User: The target is a DUF4404 domain-containing protein from Chlorobiaceae, possibly a single domain of it: MEQQQLQELLTKLHAELEHVETVDESTVAVLAQLREDIQKLVHEGDAHIKEPEPVSERLGEALKHFETDHPRLSLAIQHVLDSLARMGI

The starting design is a 66-residue minibinder: MSKSKEKNKKILILIILEIIITIETKYLIKELKKSGKASEEEIKKIKKEAKQIVEKIIEFIQKLLN

Predicted starting complex, target first:
């Protein structure tokens, strides 16, 4: 039940991502930094997973950029994050 | 950390990576079209490769959910 709900939310998120046609450079820069933070976590194992605060803060910053220009995408991301929180993240 | 929380963190990271790859690819393609630095065929190849990576990420998420 929770897994099916998350899968439906992910399908909606993917559809909203496909509707994105323009993204400003500042948003891309925030995402690029987030990508590098994730690569460091994966490379170093799970040492930084216990302290997810930097990744969560950068995702929140990126959501603010999406909220102005892509409000449906921002909402879809928030719904996915809410679903993950209910699953114990 | 429990294994359930570790799995959920992996799912979160994969979702974030899907978002990042999709958005960065769309931005790159738009800039390549404006600058004329890439042919139409090179742009199609970039789109196809990014789509394949995203599809694999989605498959990994589904496997972790199941």
């Amino acid at each position: 039940m929770e897994q099916q709900q998350l899968q439906e939310l992910l399908t909606k998120l993917h559809a909203e991502l496909e509707h994105v046609e323009t993204v400003d450079e500042s948003t891309v820069a925030v995402l690029a930094q987030l990508r590098e933070d994730i690569q460091k976590l994966v490379h170093e194992g799970d040492a930084h997973i216990k302290e997810p605060e930097p990744v969560s803060e950068r995702l929140g910053e990126a959501l603010k950029h999406f909220e102005t220009d892509h409000p449906r995408l921002s909402l879809a991301i928030q719904h996915v994050l809410d679903s993950l929180a209910r699953m114990g993240i | 950390m429990s294994k359930s929380k570790e799995k959920n963190k992996k799912i979160l990271i994969l979702i974030i990576l899907e978002i990042i790859i999709t958005i960065e690819t769309k931005y790159l393609i738009k800039e390549l079209k404006k600058s004329g630095k890439a042919s139409e065929e090179e742009i199609k190849k970039i789109k196809k490769e990014a789509k394949q990576i995203v599809e694999k990420i989605i498959e990994f998420i589904q496997k972790l959910l199941n």

Where does it sit?

Model: Its first helix lies along a largely hydrophobic surface formed by the target's helices, including Leu17, Leu31, Ile38 and Leu84. Its second helix meets the target's N-terminal helix. Every structure and outcome here is a model's prediction, not an experimental finding.

User: What does Ile16Glu do?

Model: Ile16, in the binder's first helix, rests against target Leu34, Ile38 and Leu59. The variant ranks far worse than the start. No reliable complex emerges, probably because burying a charge among hydrocarbon side chains is costly.

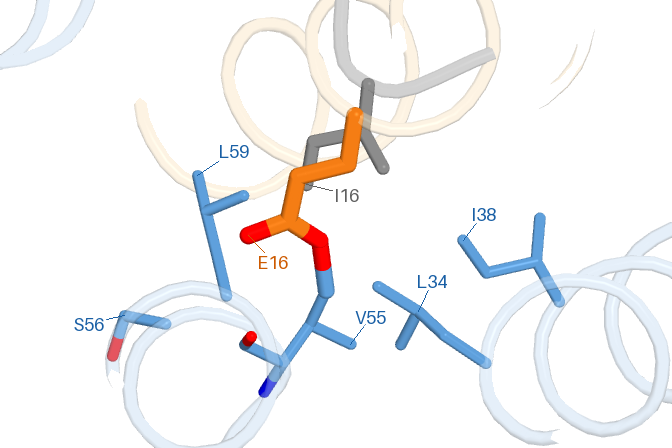
Ile16Glu, with the old side chain gray, the new one orange, and target residues including Leu34, Ile38 and Leu59 blue. These views use one predicted model apiece and draw its polar contacts as dashes; only those that persist from model to model count as bonds in the text.

User: And Ile15Tyr, next door?

Model: Ile15 touches target Leu10 and Val80. The calculation strongly disfavors this substitution and cannot place the binder with confidence. Tyrosine's ring may be too bulky here.

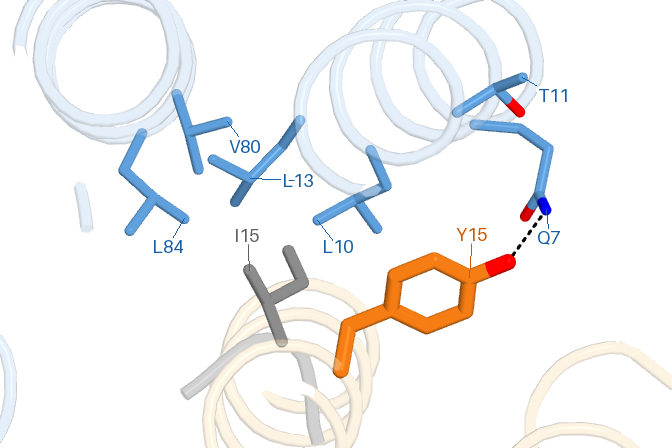
Ile15Tyr beside target Leu10, Val80 and Leu84.

User: What about Glu24Lys?

Model: Farther along that helix, Glu24 forms a salt bridge with target Arg35 and hydrogen-bonds to the backbone of target Ala32. Predicted binding is greatly reduced, and the pose becomes uncertain. Reversing the charge plausibly turns attraction into repulsion.

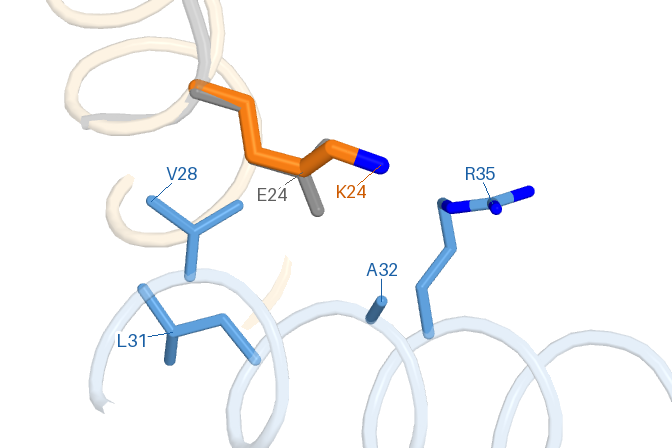
Glu24Lys near target Ala32 and Arg35.

User: How does Ile58Phe fare?

Model: Ile58, in the second helix, contacts target His14. This variant ranks better and becomes the best design so far. Phenylalanine reaches target Leu10 and Thr11 as well as His14, while binder Leu12 loses target Ile89. Its shape may suit this patch better than isoleucine's, though the added contacts need not be the cause.

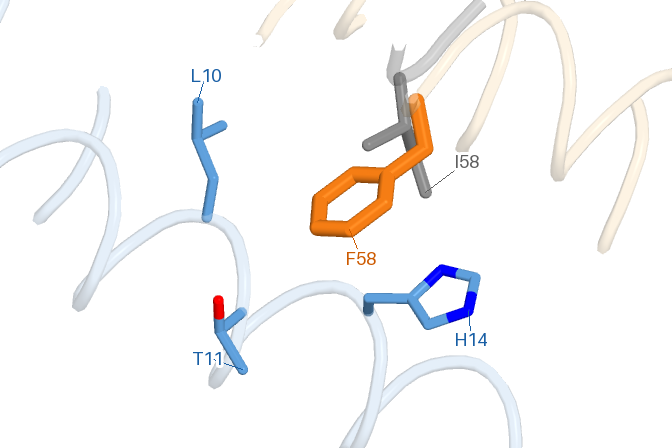
Ile58Phe with target Leu10, Thr11 and His14.

User: On that design, what does Ile15Glu do?

Model: It replaces the isoleucine against target Leu10 and Val80. The predicted effect is strongly negative, leaving no dependable pose. These nonpolar neighbors probably cannot compensate a carboxylate for losing water.

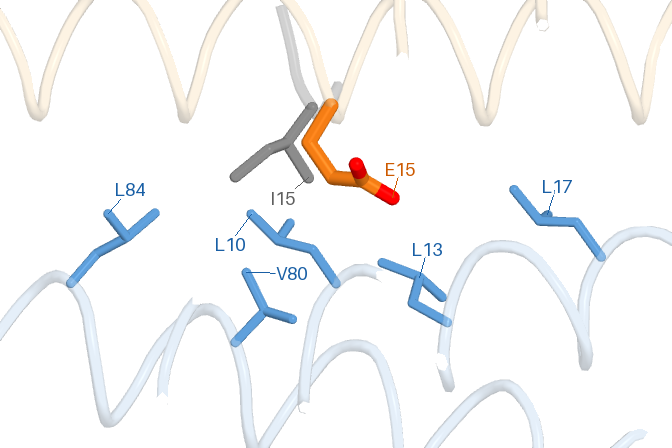
Ile15Glu among target Leu10, Leu13 and Val80.

User: And Glu24Tyr?

Model: This removes the glutamate paired with target Arg35 and the Ala32 backbone. The variant ranks far worse, with the binder's placement unresolved. Since a neutral replacement also fares badly, losing the salt bridge may be damaging in itself.

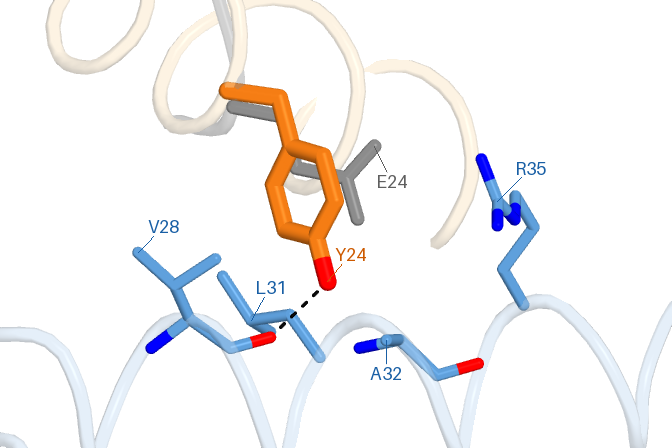
Glu24Tyr near target Leu31, Ala32 and Arg35.

User: What happens with Ile15Lys?

Model: The isoleucine's partners are again target Leu10 and Val80. Predicted binding is sharply reduced, and no convincing complex forms. Neither charge nor a large ring is tolerated, suggesting a snug, nonpolar site.

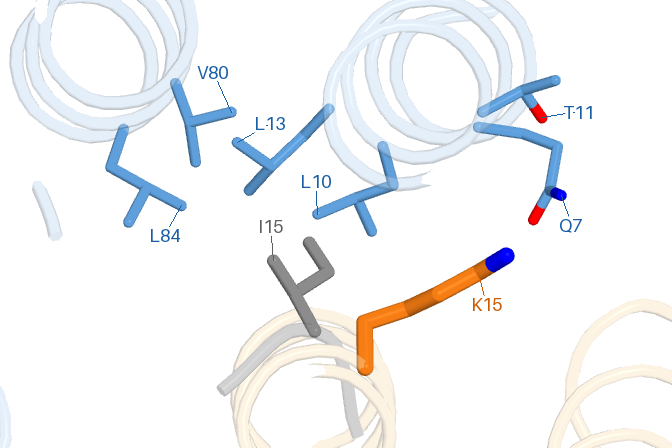
Ile15Lys beside target Leu10, Val80 and Leu84.

User: What about Lys10Ile together with Phe58Leu?

Model: Lys10, in the first helix, grazes target Ala47 and Ile49, while Phe58 lies against target Leu10, Thr11 and His14. Predicted binding is essentially unchanged, and neither substitution is kept. Ile10 only brushes target Ile49, Leu58 only brushes target His14, and binder Leu12 regains target Ile89. The contacts don't settle why losing the ring costs so little.

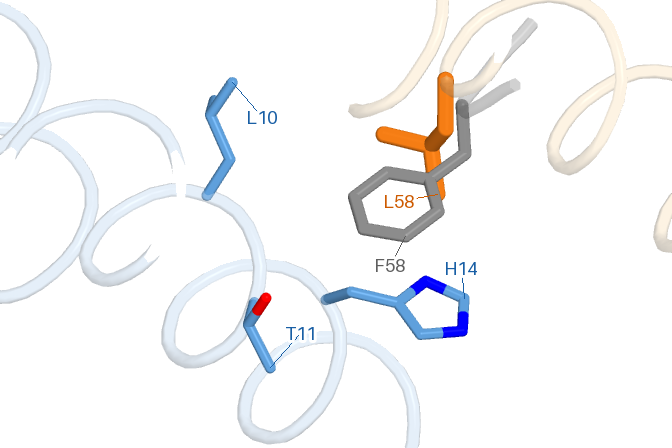
Phe58Leu with target Leu10, Thr11 and His14.

User: And Lys10His?

Model: Lys10 has only glancing contact with target Ala47 and Ile49. The variant ranks about the same, so lysine stays. Histidine settles against Ile49 and binder Gln62 gains a hydrogen bond to target Gln7, without evident benefit.

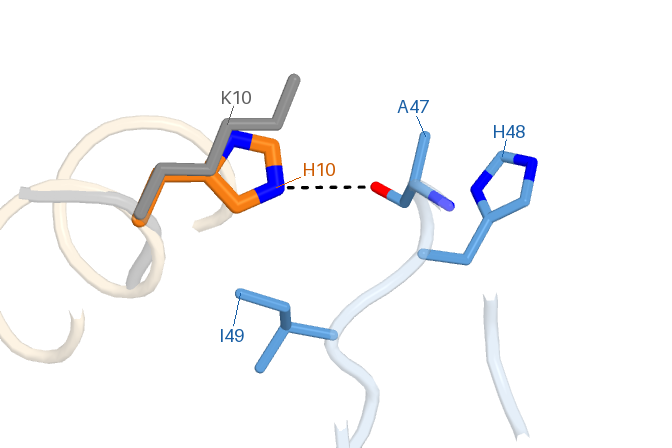
Lys10His near target Ala47, His48 and Ile49.

User: What does Ile23Leu do?

Model: Ile23, in the first helix, sits among target Leu17, Val20, Val23 and Leu31. The substitution is favored by the calculation and carried forward. Leucine keeps those partners and adds target Phe66 and Leu73, so branching farther from the backbone probably fills the pocket better. Elsewhere, binder Tyr27 gains target Asp24, while binder Leu12 and Leu17 lose target Leu84 and Ile38, respectively.

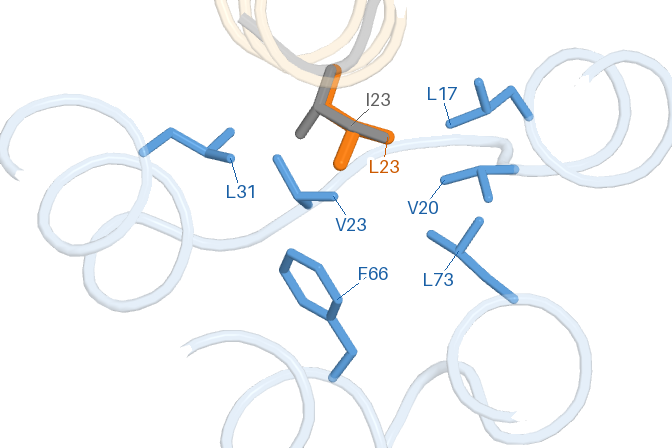
Ile23Leu among target Leu17, Val20, Val23, Leu31, Phe66 and Leu73.

User: How about Glu6Asp?

Model: Glu6, early in the first helix, has no lasting contact with the target. The predicted effect is neutral, and glutamate stays. Aspartate finds no partner either and carries the same charge, which likely explains the tie.

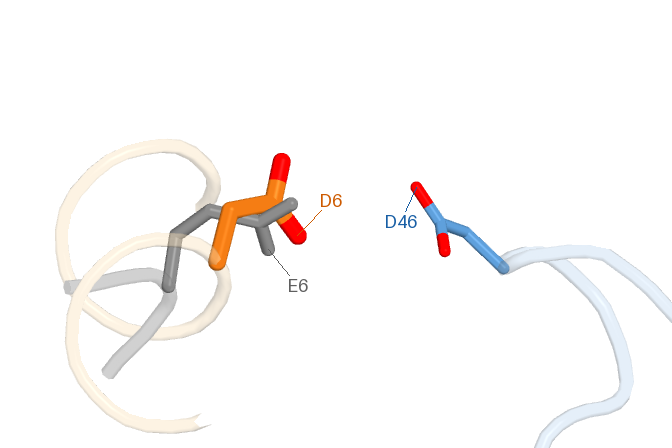
Glu6Asp with target Asp46.

User: And Lys5Arg?

Model: Neighboring Lys5 also lacks a consistent target partner. Predicted binding is greatly improved, making this the best design so far. Arginine lies against the target's terminal Ile89 and hydrogen-bonds to its backbone, so its broad guanidinium group may secure this end of the helix. Binder Leu12 also regains target Leu84, and binder Lys30 gains a hydrogen bond to the backbone of target Val23.

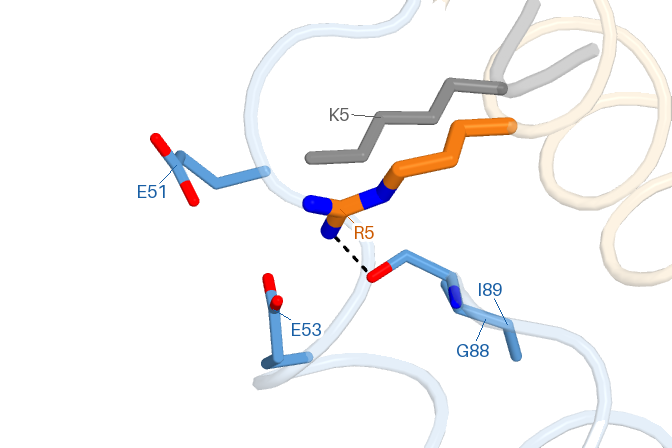
Lys5Arg near target Glu51, Glu53, Gly88 and Ile89.

User: What happens with Lys47Leu?

Model: Lys47 is in the second helix, away from the target. The variant ranks worse and is dropped. Leucine makes no stable contact either, and binder Asn8 gains target Ile89, so the contacts don't explain the decline.

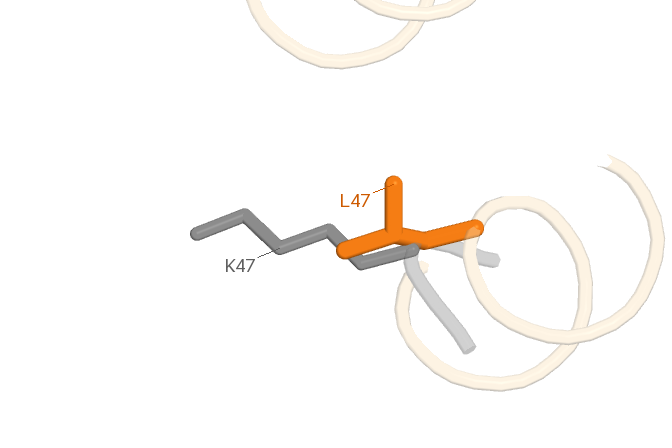
Lys47Leu, with no target residue close enough to draw.

User: What about Lys30Gly?

Model: Lys30, in the first helix, touches target Thr22 and hydrogen-bonds to the Val23 backbone in the same loop. The predicted effect is negative, so lysine remains. Glycine loses both contacts, which may loosen the hold on that loop, and could also destabilize the helix. Among other shifts, binder Asn8 loses its hydrogen bond to target Gly88, and binder Leu12 loses target Leu84.

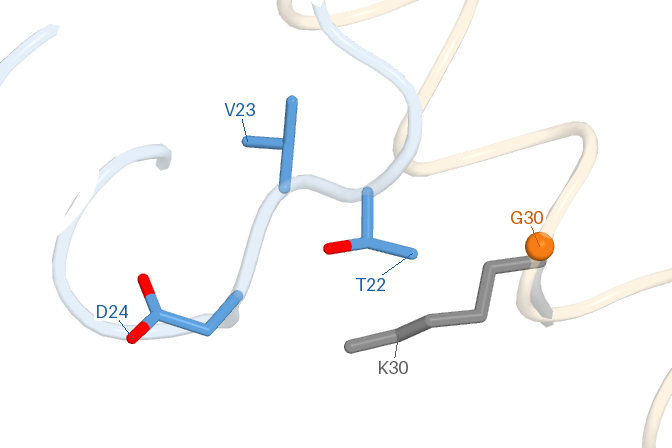
Lys30Gly beside target Thr22, Val23 and Asp24.

User: How do Ile15Val and Glu18Ala fare together?

Model: In the first helix, binder Ile15 now touches target Leu10, while binder Glu18 hydrogen-bonds to target His14 and leans on target Leu17. The pair ranks better, and both are kept. Val15 contacts target Val80, and Ala18 just grazes target Leu17. Binder Phe58 trades target Thr11 for Leu13 and Leu17, and binder Glu55 switches from hydrogen bonding to packing against target His14. Smaller side chains may let the second helix settle closer, but neither substitution can be credited alone.

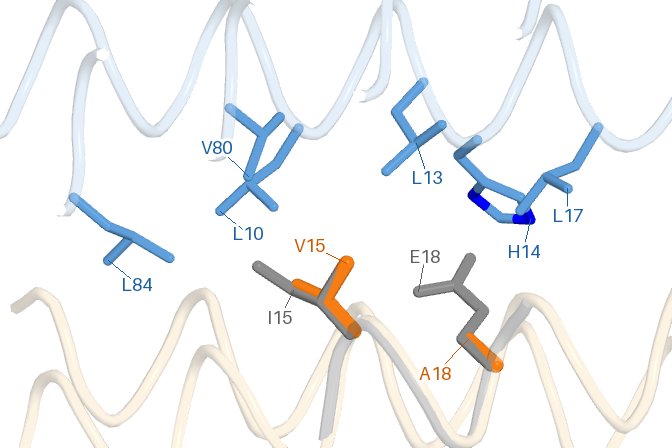
Ile15Val and Glu18Ala with target Leu10, His14, Leu17 and Val80.

User: And Glu55Arg?

Model: Glu55, in the second helix, rests on target His14, near the like-charged target Glu18. The calculation shows no clear preference, so glutamate stays. Arginine keeps the His14 contact and removes the like-charge pairing, suggesting that this repulsion costs little.

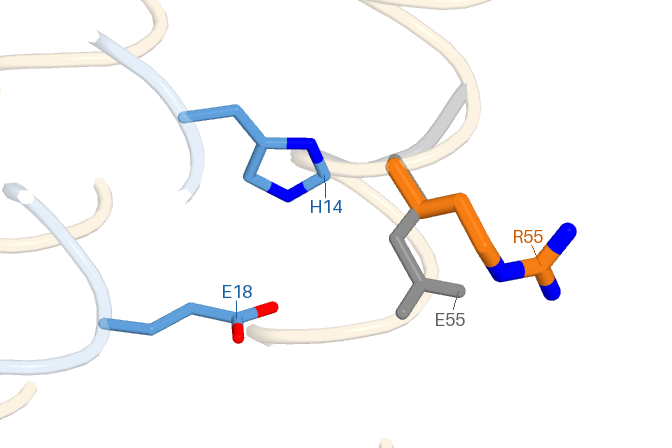
Glu55Arg near target His14 and Glu18.

User: What does Lys10Met do?

Model: Lys10 now skims only target Ile49. Predicted binding is about unchanged, and the substitution is not kept. Methionine makes the same faint contact, while binder Leu23 loses target Phe66. Position 10 seems too peripheral to matter much.

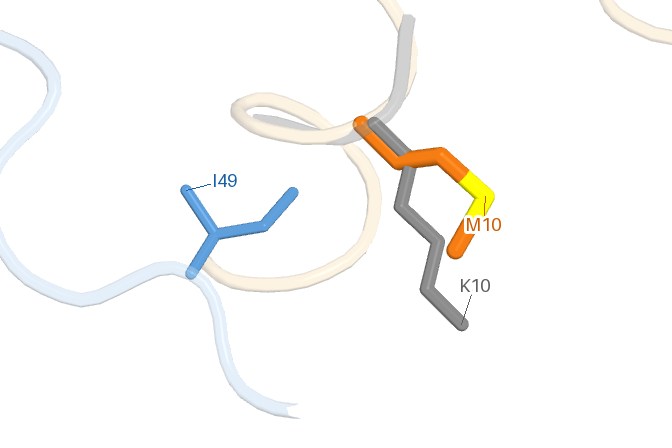
Lys10Met beside target Ile49.

User: Which design is best overall?

Model: The one carrying Lys5Arg, Ile15Val, Glu18Ala, Ile23Leu and Ile58Phe. It ranks far better than the start, and its interface is predicted with confidence.

Its sequence is: MSKSREKNKKILILVILAIIITLETKYLIKELKKSGKASEEEIKKIKKEAKQIVEKIFEFIQKLLN

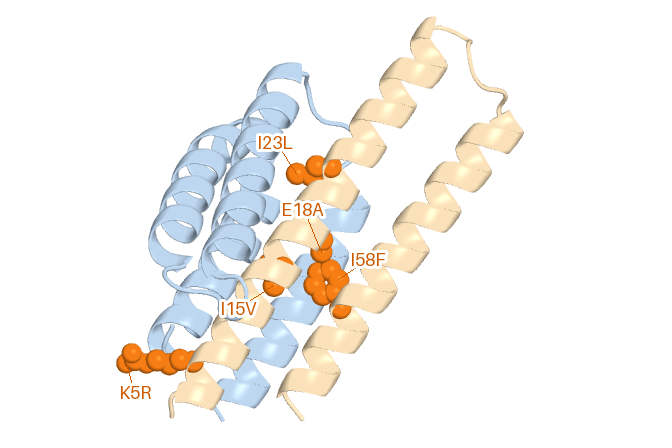
The final complex, with the target pale blue, the binder pale orange, and side chains that differ from the start as orange spheres.

User: What does this target want from a binder?

Model: The predictions favor a helix with a closely fitted aliphatic face. On the binder, that means isoleucine at 16, leucine at 23 reaching toward target Phe66 and Leu73, and a compact nonpolar residue at 15, with valine favored when paired with alanine at 18. On the second helix, phenylalanine is preferred to isoleucine at 58, though leucine ties with it alongside Lys10Ile.

Around that core, they favor polar anchors: arginine at 5 for the target's C-terminus, glutamate at 24 for target Arg35, and lysine at 30 for the backbone of target Val23. Binder positions 6, 10 and 55 tolerate the substitutions tried. The calculation disfavors leucine at 47 and glycine at 30, and most strongly disfavors a charge or bulky ring at 15, glutamate at 16, and lysine or tyrosine in place of the salt-bridging Glu24.